# Nanobody variants against an Arthrobacter GAF domain-containing protein

The starting design was a 123-residue nanobody (VHH), modelled against a GAF domain-containing protein from Arthrobacter, possibly a single domain of it.

Target sequence: MEISALQDVLISLEPLEDVMVGMIREGDVATALCFVPEAQTQAGDTGSAVRIEAGQDTGYVPVTNFPPDPADRTNLFDVGEDALRTKLPTCSST

Starting nanobody: QVQLVESGGGLVQAGGSLRLSCAASGSTSIFLAMGWYRQAPGKERELVAAIFSNGNTSYADSVKGRFTISRDNAKNTVYLQMNSLKPEDTAVYYCNFAERLGSVRYGRYDDYWGKGTPVTVSS

Here is the predicted structure of the unmutated complex.
Amino acid sequence: MEISALQDVLISLEPLEDVMVGMIREGDVATALCFVPEAQTQAGDTGSAVRIEAGQDTGYVPVTNFPPDPADRTNLFDVGEDALRTKLPTCSST
Amino acid sequence: QVQLVESGGGLVQAGGSLRLSCAASGSTSIFLAMGWYRQAPGKERELVAAIFSNGNTSYADSVKGRFTISRDNAKNTVYLQMNSLKPEDTAVYYCNFAERLGSVRYGRYDDYWGKGTPVTVSS
């Protein structure tokens, strides 16, 4: 499933972790492979992630930002969280 | 609160080399990514090279094999070694540091930009 980034988005090695392997630039297209319904940042924030391919990079991206107010989340891609959850298979645990 | 200071730009003949440096001050945070962008007159700003927290690097196709990005975590400094320079590499070069996921800056991670360092490659 192709998705387009609404802003620069860093690609992490594992869902919502601080080890970055690459990035997707604003306006660039990536291929979404599977959905991670619930993951935790190192700061303890909970959110969803998507496994993606962008050029030679493969990894995970958050679907929304992580503001201090958890009710005030902005989508990072042109396809929202609900659509990604519905249209993608859940990522297999490895 | 983060201040980025670029250095190492200037005028160089084609085939020559330059080494750009960018040091971050005012932050104790671990940076998720560090990179170099450039903008030539009349063109959009483009990514030149990035280095990510796992050590991976990414390069624009036009600079692969000629430019090398590296970092010194102890100094919070990123470097761009530019070899085999061409007139089309002429631009203002900007460093960029990304601090963390989920920053409070309007739903984006924090982006910090240097003021830019001009590079001119004469034929």
């Amino acid at each position: 499933m192709e998705i387009s980034a609404l802003q620069d988005v860093l690609i992490s090695l594992e869902p919502l972790e601080d080890v970055m392997v690459g990035m997707i630039r604003e306006g660039d297209v990536a291929t979404a492979l599977c959905f991670v319904p619930e993951a935790q940042t190192q700061a303890g924030d909970t959110g969803s992630a998507v496994r993606i391919e962008a050029g030679q990079d493969t990894g995970y991206v958050p679907v929304t930002n992580f503001p201090p107010d958890p009710a005030d989340r902005t989508n990072l891609f042109d396809v929202g969280e609900d659509a990604l959850r519905t249209k993608l298979p859940t990522c297999s645990s490895t | 609160q983060v201040q980025l200071v670029e250095s190492g730009g200037g005028l160089v003949q084609a085939g020559g080399s330059l080494r750009l440096s960018c040091a971050a001050s005012g932050s104790t945070s671990i940076f998720l990514a560090m990179g170099w962008y450039r903008q030539a007159p009349g063109k959009e700003r483009e990514l030149v090279a990035a280095i990510f927290s796992n050590g991976n690097t990414s390069y624009a196709d036009s600079v692969k094999g000629r430019f090398t990005i590296s970092r010194d975590n102890a100094k919070n400094t990123v470097y761009l070694q530019m070899n085999s320079l061409k007139p089309e590499d002429t631009a203002v070069y900007y460093c960029n540091f990304a601090e963390r996921l989920g920053s409070v800056r309007y739903g984006r991670y924090d982006d910090y930009w240097g003021k830019g360092t001009p590079v001119t490659v004469s034929s």

All structures and outcomes here came from computation, and none was checked at the bench. Numbering runs sequentially along each chain and follows no antibody scheme.

The binder's CDR2 lay along target residues D18 to M23, where F52 packed and S53, N54 and N56 hydrogen-bonded to the backbone. In CDR1, L32 rested on target L10, D18 and M20. In CDR3, Y109 covered target D8 and L10, and D111 sat near the like-charged D8. Each variant was compared with its parent, the best design up to that point.

## CDR2 along the target backbone

S53R came out behind the starting design in the prediction. The serine had hydrogen-bonded to the backbone of target D18 and M20, whereas the arginine variant could not be placed reliably. A long, charged side chain probably could not stand in for a small hydroxyl so close to the main chain.

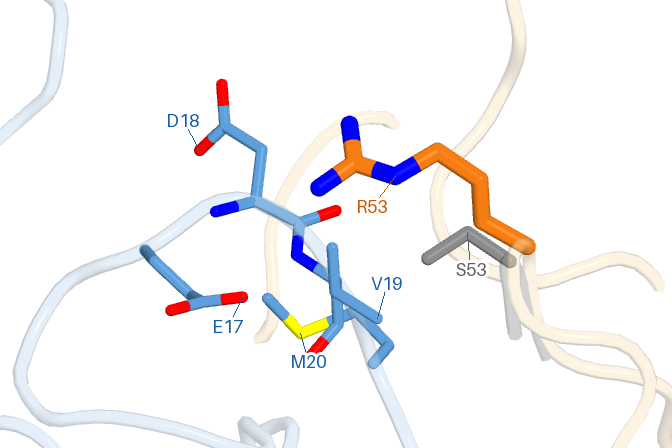
S53R laid onto the parent's pose, with the old side chain in gray, the new one in orange and target E17, D18, V19 and M20 in blue. Throughout, dashed lines are the polar contacts of just the one model drawn; some don't hold up in repeat predictions, and the text doesn't count them.

F52H + A98V was a poorer predicted binder. F52 had lain across target M20, V21, G22 and M23, while A98 only grazed target L10. The variant's pose was uncertain. The more polar histidine may have suited that nonpolar stretch less well, but its effect was not separated from the valine's.

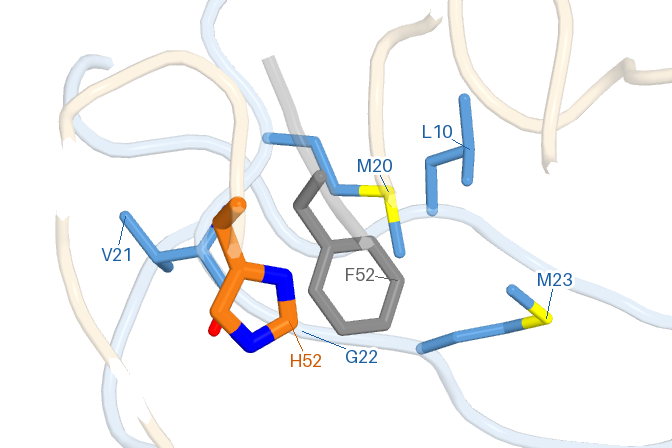
F52H beside target L10 and M20 to M23.

N56E was predicted to bind more weakly. The asparagine had hydrogen-bonded to the backbone of target V21, and no dependable pose emerged with glutamate. A carboxylate cannot donate a hydrogen bond as an amide can, and extra negative charge may have been unwelcome on this acidic target.

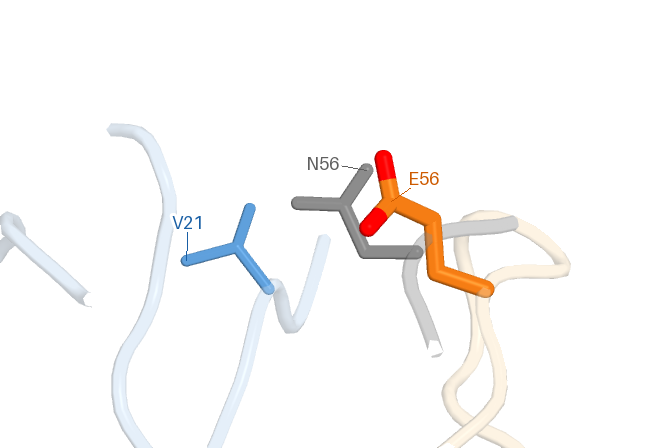
N56E beside target V21.

S53K + G107K also fell behind in the prediction, leaving the starting design as the parent. The mutations removed the hydroxyl that had bonded to target D18 and M20 and replaced a glycine whose backbone had bonded to target Q7. With no trustworthy pose, neither lysine could be singled out.

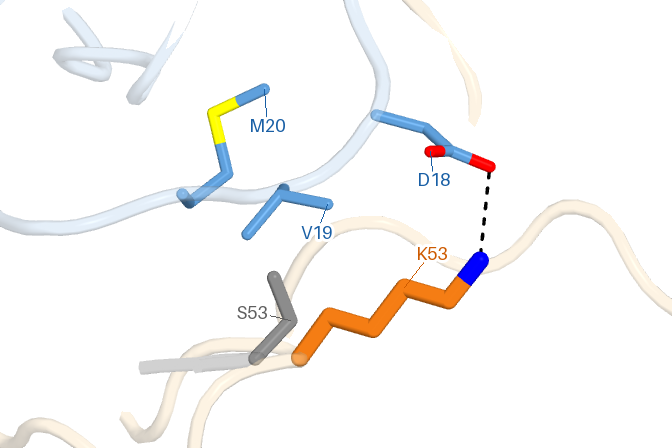
S53K beside target D18, V19 and M20.

## The loops around target D8, L10 and F66

Y109V + D110E was a far better predicted binder and became the parent. Where Y109 had packed against target D8 and L10, valine only brushed L10, and position 110 made no lasting contact before or after. The nanobody shifted, bringing its L47 onto target R25, V104 onto target L16, and S103 into a hydrogen bond with target D45. Removing the bulky ring may have let it settle differently, although neither mutation was tried alone.

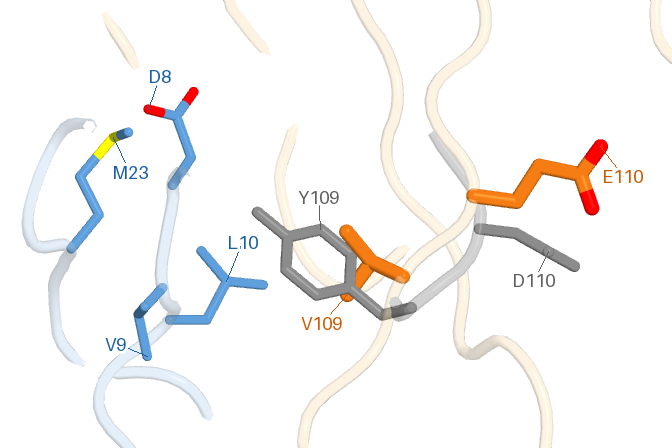
Y109V + D110E with target D8, V9, L10 and M23.

L32P came out far behind this new parent in the prediction. Proline kept the leucine's contacts with target L10 and M20 but did not reach D18. The pose moved: binder A33 and F52 left target L10, and L47 left target R25. New hydrogen bonds from Y37 and N96 to target R25, and packing of R100 against target M20, apparently did not compensate.

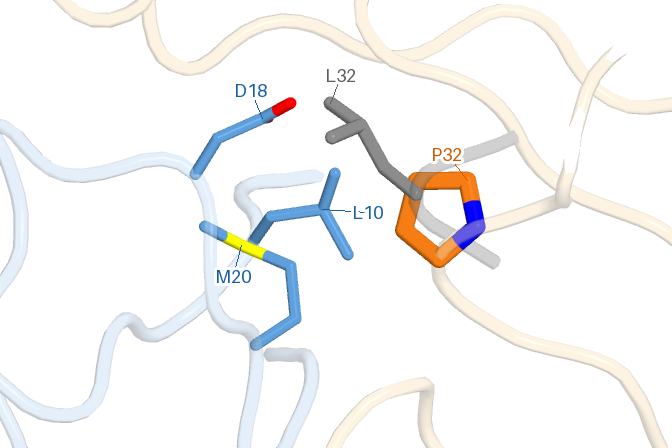
L32P with target L10, D18 and M20.

For F52H + Y106K, predicted binding was much weaker. In the parent, F52 had covered target L10 and M20 to M23, and Y106 had rested on target T64, N65 and F66. The variant found no convincing pose. Disturbing aromatic packing on both patches was a plausible cause, though each mutation's share was unknown.

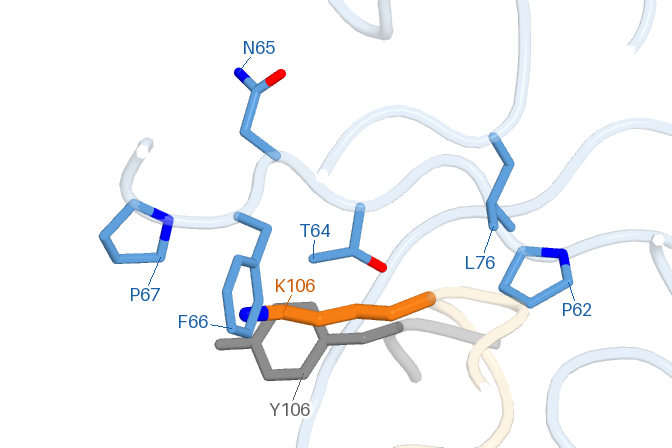
Y106K laid onto the parent's pose, near target T64, N65, F66 and P67.

S53A + Y106N was likewise a far poorer predicted binder. Alanine lacked the hydroxyl that had bonded to the backbone of target D18 and M20, and asparagine lacked the ring that had lain against target T64 to F66. Either loss could have mattered, but the modelled complex was too uncertain to show new contacts.

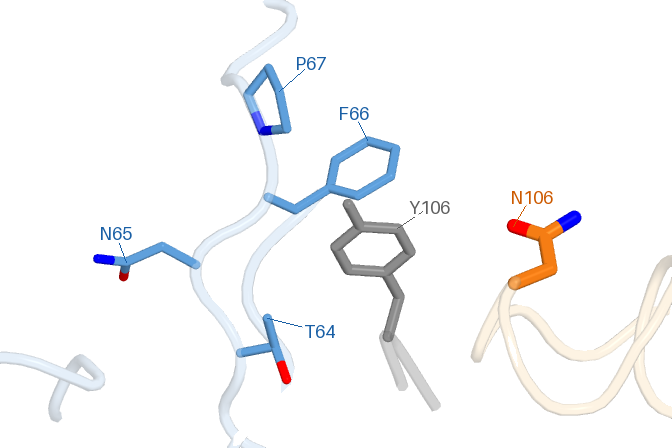
Y106N laid onto the parent's pose, beside target T64 to P67.

L32P + A98K came out ahead in the prediction, and both mutations were carried forward. P32 again touched target L10 and M20 without D18. A98 had made no persistent contact, but lysine reached target M23 and formed a salt bridge with target D8. Binder V104 gained target D18 in place of E17, and V109 settled onto target L10, while F52 left L10 and S53 lost its bond to D18.

Since L32P alone had done much worse on the same parent, the gain pointed to A98K. Its positive charge probably complemented D8 and may have eased repulsion from binder D111, which was again close by. Whether proline helped once the lysine was present remained unknown.

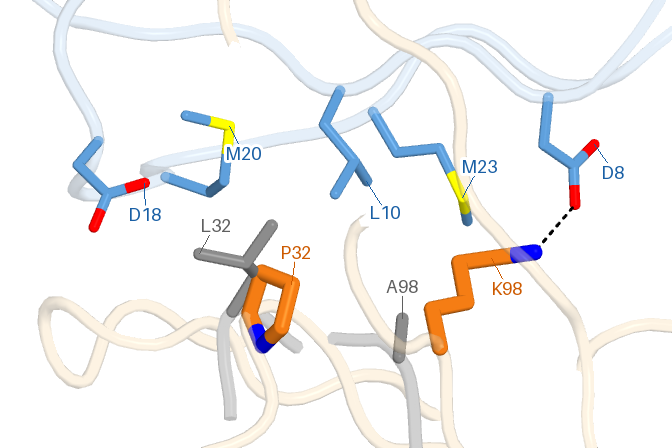
L32P + A98K with target D8, L10, D18, M20 and M23.

## The target's M20 edge and F66 patch

F52I + R108Y was predicted to bind more weakly than the K98-bearing parent. Isoleucine held target M20 to G22 but lost M23. R108 had lain against target F66 and T74; tyrosine packed against F66, R73 and L76 and hydrogen-bonded to the T74 backbone. Elsewhere, P32 lost its packing and S53 its hydrogen bond at target M20, and A33 left target L10. These losses may have outweighed the tyrosine's new contacts.

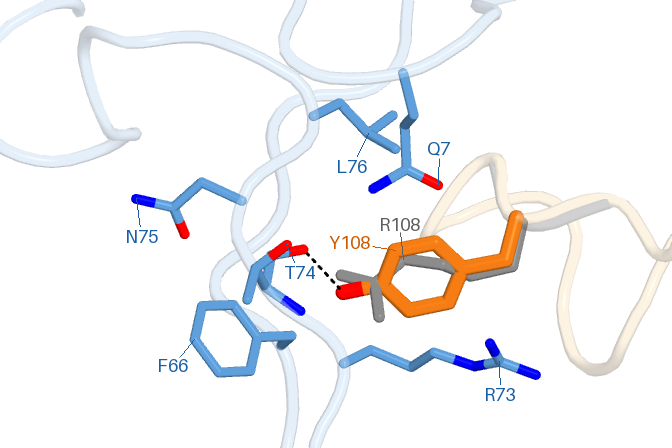
R108Y with target F66, R73, T74 and L76.

S53A alone trailed the parent in the prediction. The serine's side-chain hydrogen bond to the backbone of target M20 gave way to a bond between the main chains, and neighbouring N54 lost both its backbone bond and its packing with M20. This suggested that the hydroxyl helped keep CDR2 aligned on the target.

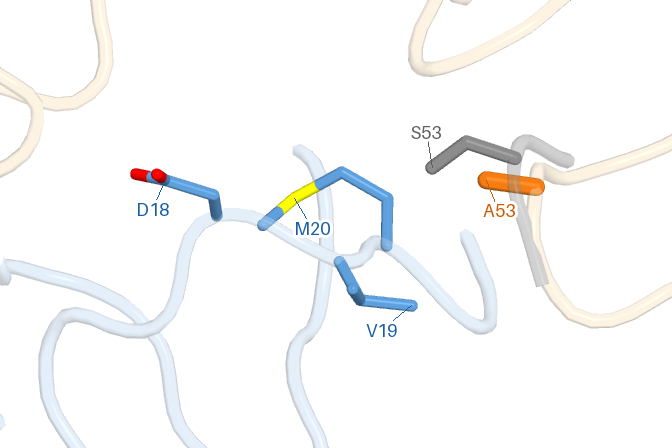
S53A beside target D18, V19 and M20.

N54Y + Y106L left predicted binding about unchanged and was not kept. Y54 preserved the backbone bond to target M20 and the contact with V21, trading packing on M20 for L13 and V19. L106 gave up target T64 to F66 and only skimmed P62 and L76, while binder R105 lost its contacts with target D45 and T46. Gains and losses may have cancelled, or both may have been small.

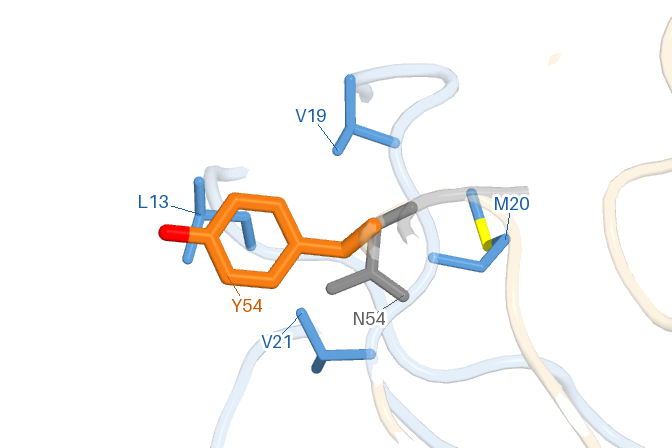
N54Y with target L13, V19, M20 and V21.

N54S + Y106G also came out roughly level in the prediction, so the parent stayed. S54 kept the main-chain bond to target M20 and added a side-chain bond to the same backbone. Glycine made only glancing contact with target P62, F66 and L76. Binder S53 regained its bond to target D18, while S103 and R105 lost theirs to target D45 and T64. The Y106 ring thus seemed dispensable, at least alongside S54.

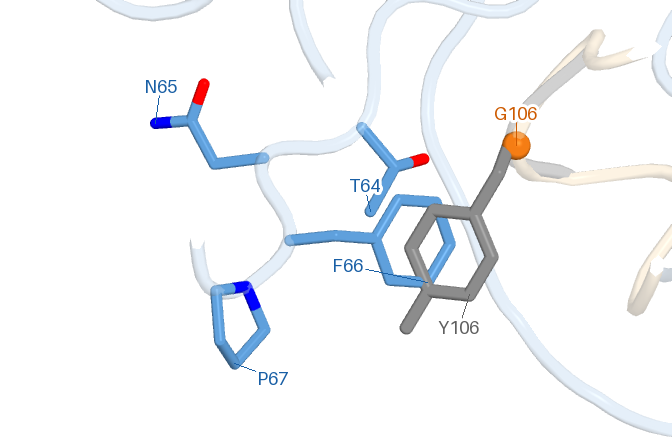
Y106G beside target T64, N65, F66 and P67.

N54A was predicted to bind more tightly and became the parent. Alanine retained the backbone bond to target M20 and the packing against V21, but no longer packed against M20. Binder F52 regained target L10, while P32 left M20 and N56 lost its bond to V21. The contacts did not clearly explain the gain, though they suggested that the asparagine's amide was unnecessary.

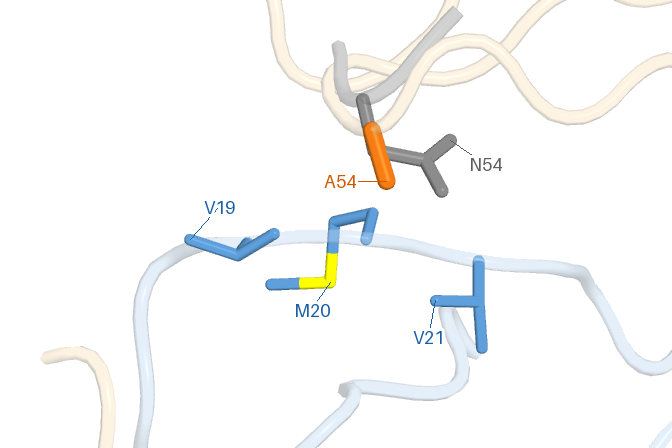
N54A with target V19, M20 and V21.

P32I + G107F fell far behind in the prediction. Isoleucine added target M20 to the proline's contact with L10, and phenylalanine packed against target L16, P62 and F66, where glycine had hardly touched the surface. However, the pose shifted, A33 left target L10, and K98 lost its salt bridge with target D8. The added bulk at one or both positions may have displaced more valuable contacts.

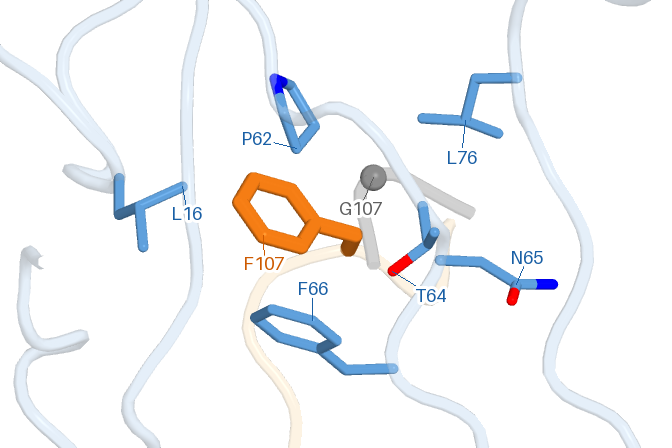
G107F with target L16, P62, F66 and L76.

R108K made little difference to predicted binding and was not adopted. The arginine's hydrogen bond to the backbone of target D72 was replaced by lysine packing against target F66 and T74. Either long, positive side chain appeared acceptable there.

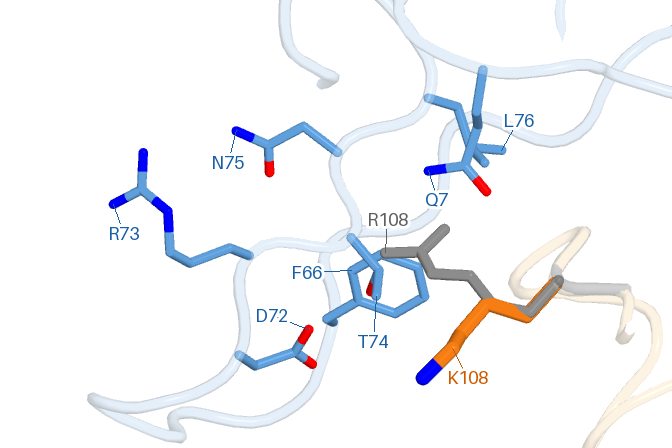
R108K with target F66, D72 and T74.

## What the target wants from a binder

The best design was the N54A variant, carrying L32P + N54A + A98K + Y109V + D110E. It was a far better predicted binder than the starting design, and its interface was modelled with confidence.

Final nanobody: QVQLVESGGGLVQAGGSLRLSCAASGSTSIFPAMGWYRQAPGKERELVAAIFSAGNTSYADSVKGRFTISRDNAKNTVYLQMNSLKPEDTAVYYCNFKERLGSVRYGRVEDYWGKGTPVTVSS

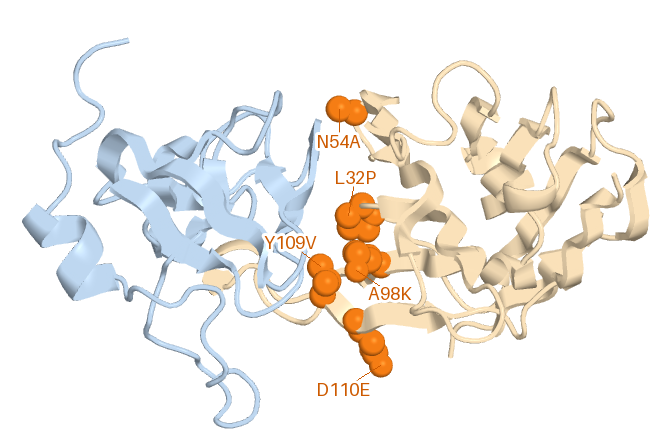
The final complex, with the target in pale blue, the binder in pale orange and side chains that differ from the start as orange spheres.

The predictions favored a CDR2 fitted closely to target M20 to M23, with phenylalanine at 52 for nonpolar packing, serine at 53 for hydrogen bonding, and asparagine over glutamate at 56. Position 54 bonded through its backbone with every side chain tried, and alanine improved on asparagine. In CDR3, they favored lysine at 98 opposite target D8, and the smaller valine at 109 together with glutamate at 110. The final model also paired binder R100 with target D18 and spread S103 to Y106 over target L16, D45 and T64 to P67. Position 108 accepted lysine, and 106 tolerated leucine or glycine alongside changes at 54.

The predictions disfavored replacing S53, introducing P32 without K98, and every combination that removed F52. They also went against adding bulk at 32 and 107 together, where new packing came with the loss of the salt bridge to target D8.